Engineer: The target is the ribonuclease P protein component from Alphaproteobacteria.

Target sequence: MQRRQDFLAANAGRRAPMPGFVLLVRDRADGDPTKRVGFTVTKKIGNAVVRNRMKRRLRMLARELLPTGGVAGADHVLIGRDGGIERDYALLRAELDKALRKIASPDYRAPPPRPPRKPGRKPSGR

Starting minibinder: QILYYSFKDPEARRLAKTALAFANEVLKPEDDGTEMEIMNLDTGKSYTFIPLKDENGNWVFRLKQ

Structure prediction before any mutation:
């Protein structure tokens, strides 16, 4: 098994893409019950103001929903998506709740592989 | 701020492993400098990492704090 590139897929990592973000969950299998969550919003999403606001909203969602709905001993990642920039917070909340139930389901199936990313135009602060 | 591995906080050092996994999953080489925030949900404490490429092409992280 390849080291880092296969780690998330082979280590029972689970993905739940939603319109405003992607949720990734990976069991650390290290005996530590601590729940962790990561947030990232890549530069293709927008300028620093847009990215910081999205990260703040993802952080609020995580603080609200993961203490009870998250997986003990797991790392969770919320990756911002373009569809989340102006999405109603109540929809984001409902979708994170759905994503958490989806990754916990006995019927979980990995989503299709992500398509290759293309360079995009950036509204950089030139 | 402290370059790549020099984290005095043991929790930050543990979280660097999580940051590496996230960078390998979601970042392209052109995304270096993209902030990655990682929070311990039990304590509410959060750390912001800045991914950088070292001289060998591996992701390393600077703690933004």

Analyst: All structures and outcomes here are computed, not measured in experiments.

Engineer: The first trial changes the binder with V26→F and L41→W. Do they improve binding, or are they a liability?

Analyst: They're a predicted liability. Helix residue V26 rests against target I79, while loop residue L41 contacts target K35, V37 and L66 and makes a backbone hydrogen bond with K35. The variant has no reliable pose, perhaps because the rings are too bulky.

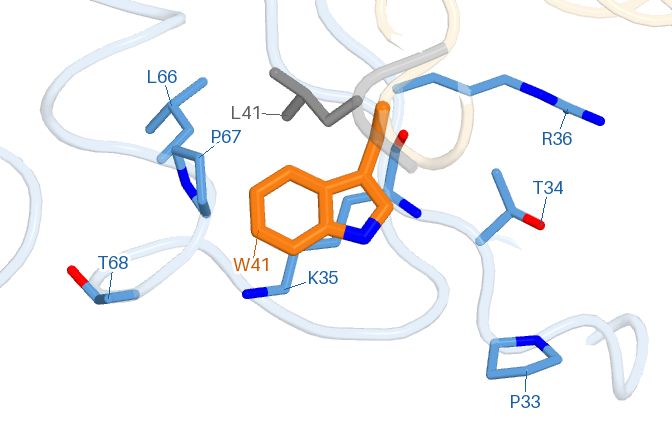
L41→W, overlaid on the earlier pose near target K35 and L66, with the old side chain gray, the new orange and target residues blue. These views use one predicted model apiece and draw its polar contacts as dashes; the text follows the consensus of the predictions, so the two can differ.

Engineer: Does the F22→M, E25→L variant bind more tightly than the starting design?

Analyst: Yes, more tightly, as modelled. On the helix, M22 keeps phenylalanine's contacts with target G38 and V77 and adds D75. E25 only grazes target L24, whereas L25 settles against it and A12. Flexible or branched nonpolar chains may suit this patch. This becomes the current lead.

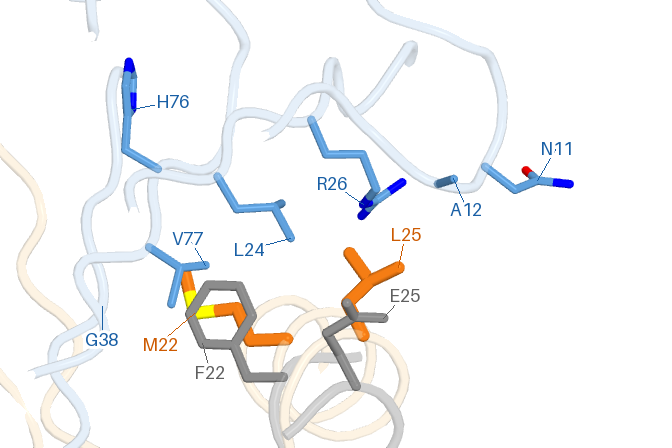
F22→M and E25→L beside target A12, L24, G38 and V77.

Engineer: Are E35→T and L41→W bad news for binding?

Analyst: Yes, predicted binding suffers badly. Loop residue E35 forms a salt bridge with target K55, which neutral threonine cannot do, and tryptophan again replaces a well-connected leucine. No dependable pose emerges.

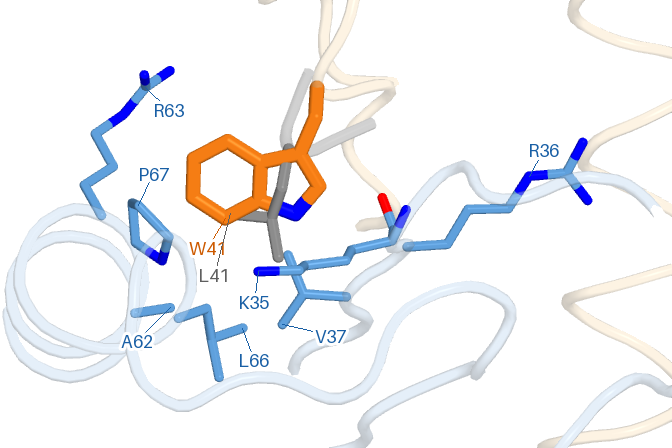
L41→W near target K35, V37 and L66.

Engineer: Would you estimate that E30→D with L41→F strengthens, weakens or preserves binding?

Analyst: Weakens, by this estimate. The binder's loop position 30 loses only a glancing touch on target R117. F41 keeps leucine's neighbours and reaches target P67, but loses the backbone bond to K35. Binder T18 also loses its hydrogen bond to target D75, so the ring may unsettle the fit.

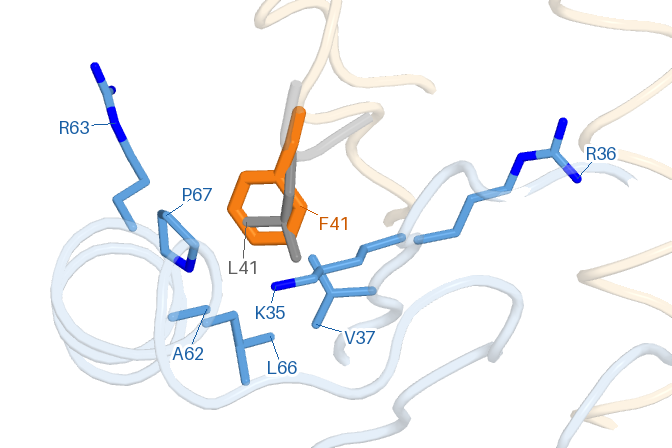
L41→F among target K35, V37, L66 and P67.

Engineer: After E35→L and L41→P, how well does it bind?

Analyst: Less well than the current lead, by prediction. L35 gives up the salt bridge to target K55. P41 keeps the nonpolar contacts and gains a backbone bond to target R63, but loses the one to K35; proline has no backbone NH to donate.

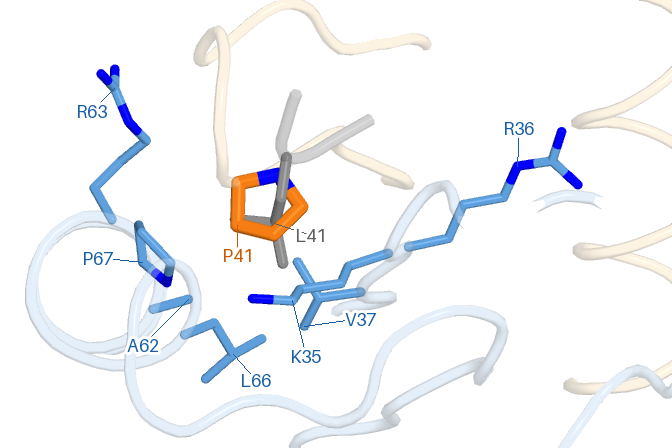
L41→P near target K35, R63 and L66.

Engineer: Assume M36→K and I38→M are introduced. Is binding predicted to drop?

Analyst: Yes, it's predicted to drop. Both sit on the binder's first strand. Position 36 skims target F39 and T40 either way, M38 leans more on target G38, and binder M39 loses target R59. Lysine may be unwelcome against so basic a protein.

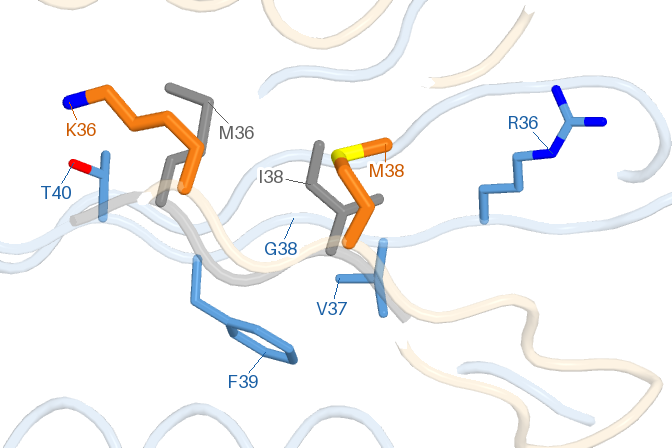
M36→K and I38→M along target V37 to T40.

Engineer: Are M22→Y and E37→N an improvement or a liability?

Analyst: A large predicted liability, with no trustworthy pose. Strand residue E37 pairs its backbone with target F39 and forms a salt bridge to R59. Asparagine is shorter and uncharged, while tyrosine may crowd methionine's place over target G38 and V77.

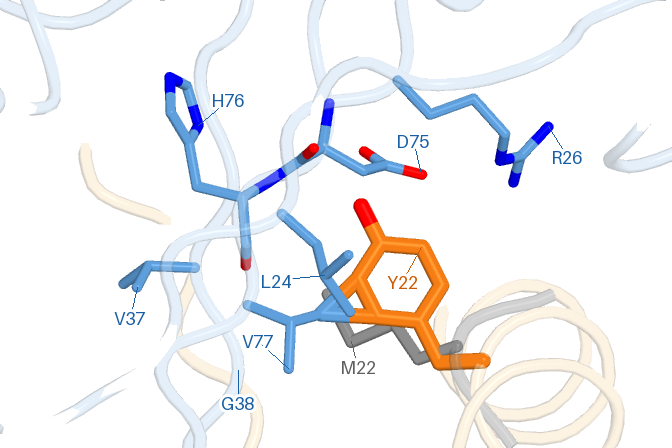
M22→Y near target G38, D75 and V77.

Engineer: Does the A12→I, T18→S variant bind more tightly than the current lead?

Analyst: Yes, in the prediction. Helix position 12 has no lasting target contact with either residue. S18 keeps threonine's hydrogen bonds to target R36 and D75 without pressing against D75, and binder M36 gains target T40. A smaller hydroxyl residue may sit more comfortably here, though I12 could also contribute. Both carry into the current lead.

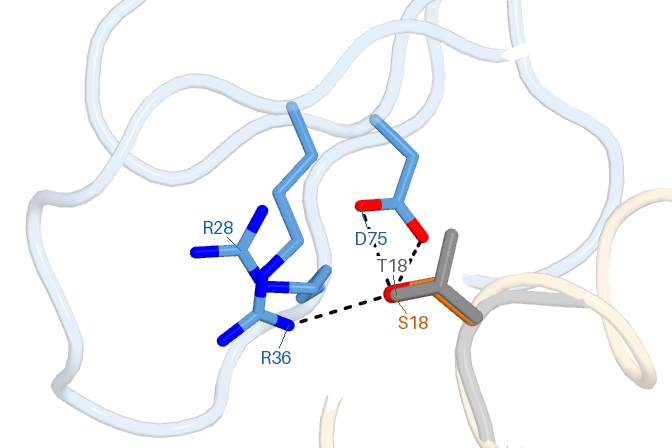
T18→S beside target R36 and D75.

Engineer: Do S18→A and E35→D spell trouble?

Analyst: Yes, computed binding suffers. Alanine lacks the hydroxyl that bonds to target R36 and D75. D35 retains the salt bridge to target K55 and adds a backbone bond to T40, so the missing hydroxyl is the likelier cause.

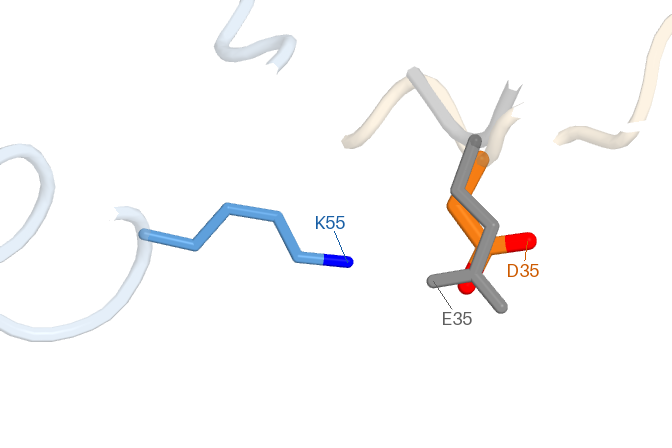
E35→D beside target K55.

Engineer: What's your estimate for M36→I with E37→M: stronger, weaker or preserved?

Analyst: Weaker, by this estimate. I36 loosens the contact with target T40. M37 keeps the backbone pairing with target F39 and lies against R59, but cannot form the salt bridge. Filling that space apparently doesn't replace the charge.

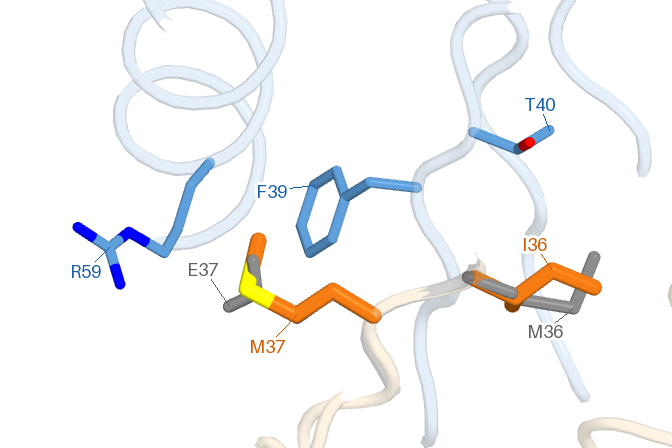
M36→I and E37→M near target F39, T40 and R59.

Engineer: How well does it bind after I2→Q and L3→Y?

Analyst: Better than before, as modelled. Neither position, near the binder's N-terminus, holds a steady target contact before or after, and binder M36 loses target T40. The contacts don't explain the gain. Both changes join the current lead.

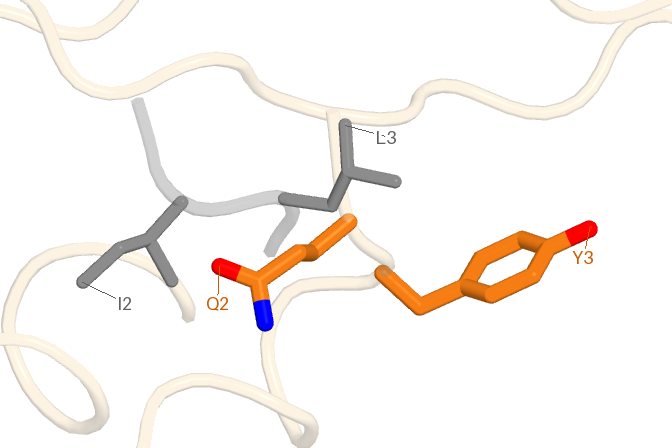
I2→Q and L3→Y, with the old binder overlaid on the new pose and no target residue close enough to draw.

Engineer: With L15→E and L41→I, is binding predicted to fall?

Analyst: Yes, predicted to fall. On the helix, E15 keeps leucine's contact with target R36 and adds a salt bridge. I41 retains the backbone bond to target K35 but trades R36 for P67, and neighbouring binder D42 loses target T34. Isoleucine's earlier branching may fit poorly, or L15 may be missed.

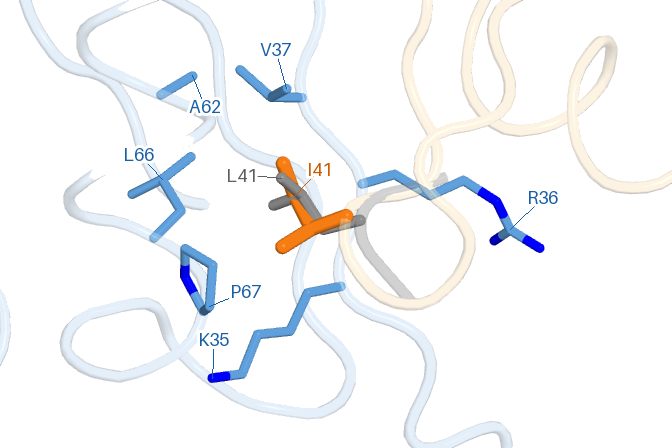
L41→I among target K35, R36, L66 and P67.

Engineer: Do Y5→R and L27→Y help or hurt?

Analyst: They hurt predicted binding greatly. The binder's loop position 5 stays clear of the target. L27 only brushes target T40 and T42, whereas Y27 rests on T40 and hydrogen-bonds to it. Binder T34 loses target T42, but that hardly explains so large a drop.

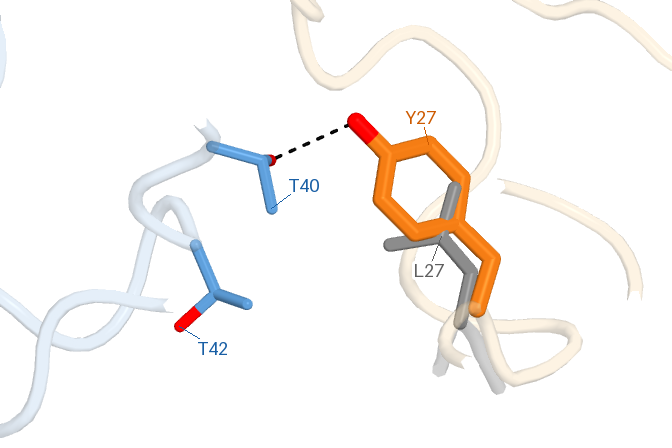
L27→Y beside target T40 and T42.

Engineer: Does the I38→M, F61→M variant bind more tightly than the current lead?

Analyst: No, about as tightly, by prediction. M38 sits closer against target V37 and G38 than isoleucine does, while position 61, on the binder's third strand, makes no stable contact either way. This hints that M36→K drove the earlier loss with M38, although the backgrounds differ. Neither change is kept.

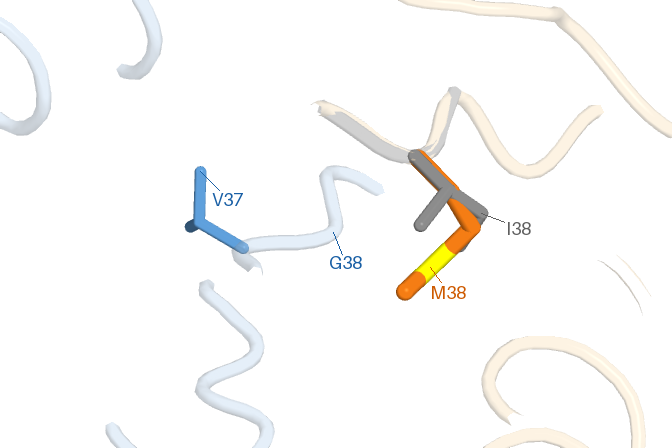
I38→M against target V37 and G38.

Engineer: Are T34→Q and E55→K bad news?

Analyst: No, the predicted effect is about neutral. In the binder's loop, Q34 swaps contact with target T42 for a hydrogen bond to target V41's backbone, perhaps an even trade. Binder position 55 remains off the interface. The current lead stands.

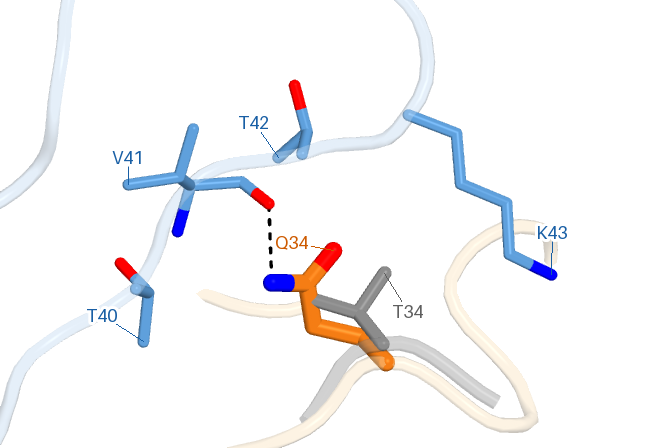
T34→Q near target V41 and T42.

Engineer: Should M22→F with T34→N strengthen, weaken or preserve binding?

Analyst: Weaken it, by this estimate. F22 touches target G38, D75 and V77, as methionine does. N34 exchanges target T42 for hydrogen bonds to T40 and V41's backbone. Since a similar exchange seems tolerated with glutamine, I suspect the rigid ring, but the contacts don't settle it.

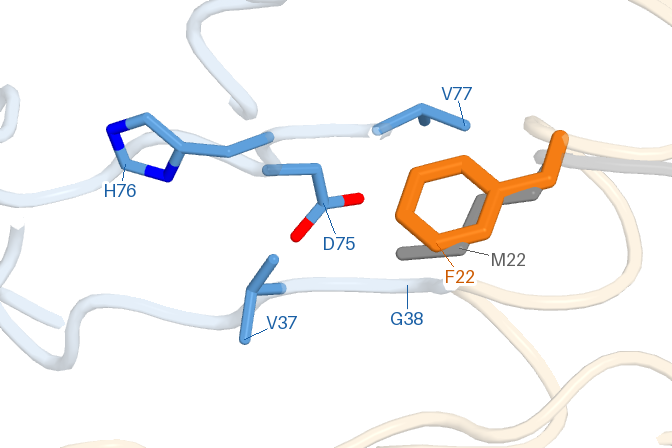
M22→F beside target G38, D75 and V77.

Engineer: And how well does it bind after E37→Q and L41→Y?

Analyst: Far less well, as computed. Q37 keeps the backbone pairing with target F39 but loses its side-chain contact, and the salt bridge to R59 becomes a hydrogen bond. Y41 keeps the bond to target K35 but leaves R36 and V37 for P67. Lost charge and excess bulk may both matter.

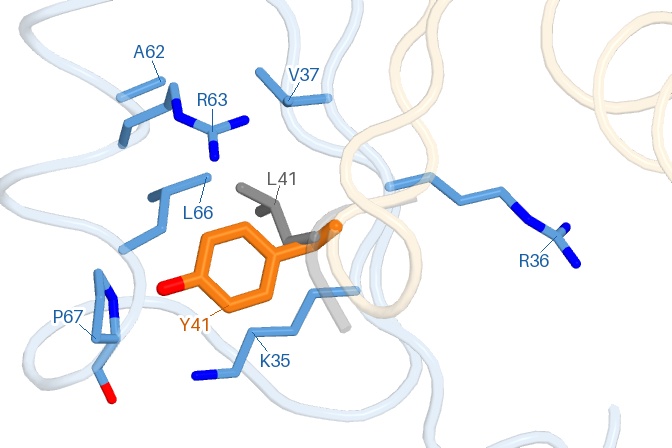
L41→Y near target K35, V37, L66 and P67.

Engineer: Suppose R14→Y and E35→L go in. Is binding predicted to drop?

Analyst: Yes, predicted to drop. Helix residue R14 sits near the like-charged target R36; tyrosine removes that repulsion and hydrogen-bonds to target D30, D32 and R36. But L35 again forfeits the salt bridge to target K55, which may outweigh those gains.

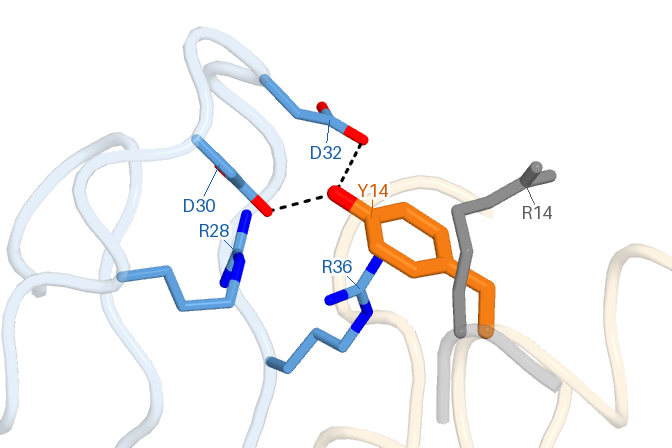
R14→Y among target D30, D32 and R36.

Engineer: Do L25→V and L41→A improve binding, or are they a liability?

Analyst: A liability, in the prediction. V25 only grazes target L24, losing A12 and a backbone bond to R15. A41 keeps its bond to target K35 but no longer reaches R36 or V37. Both side chains seem too short.

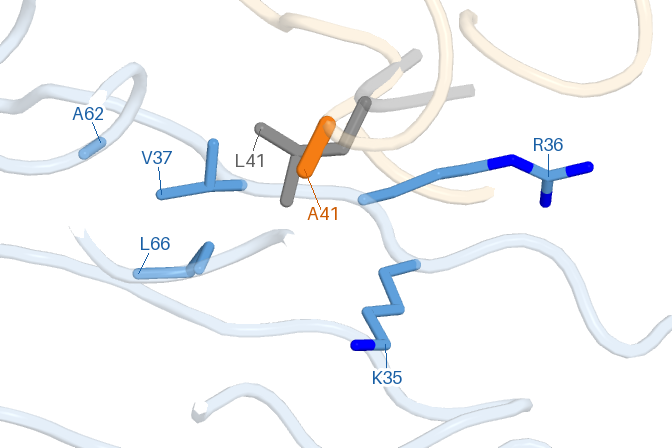
L41→A near target K35, V37 and L66.

Engineer: Which design comes out best overall?

Analyst: The current lead, carrying I2→Q, L3→Y, A12→I, T18→S, F22→M and E25→L. It's predicted to bind far better than the start, with a confidently modelled interface.

Final sequence: QQYYYSFKDPEIRRLAKSALAMANLVLKPEDDGTEMEIMNLDTGKSYTFIPLKDENGNWVFRLKQ

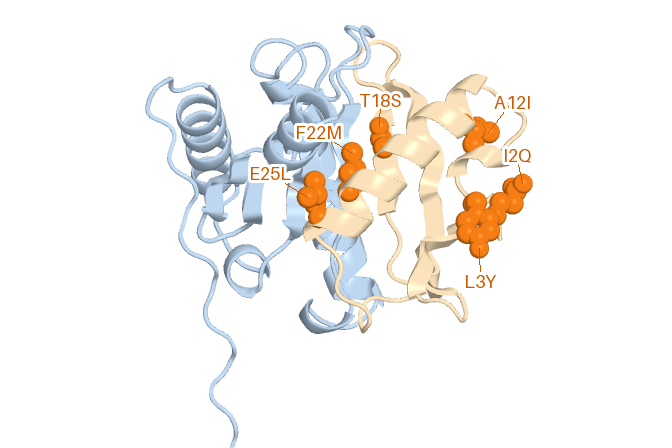
The final complex, with the target pale blue, the binder pale orange and side chains that differ from the start as orange spheres.

Engineer: What does this target want from a binder?

Analyst: The changes come in pairs, so individual preferences are inferences. The predictions favor binder E37, M39 and L41 pairing their backbones with target F39, V37 and K35. They favor acids at 35 and 37, facing target K55 and R59, and leucine at 41 against target V37 and L66.

On the binder's helix, they favor a small hydroxyl at 18 for target R36 and D75, flexible methionine at 22 over G38 and V77, and leucine at 25 against A12 and L24. Nonpolar L15 and V26 stay against target R36 and I79.

They disfavor neutralizing either acid, aromatic rings at 22, and every replacement tried at 41, whether larger, smaller or differently shaped. Extra hydrogen bonds alone don't ensure better predicted binding.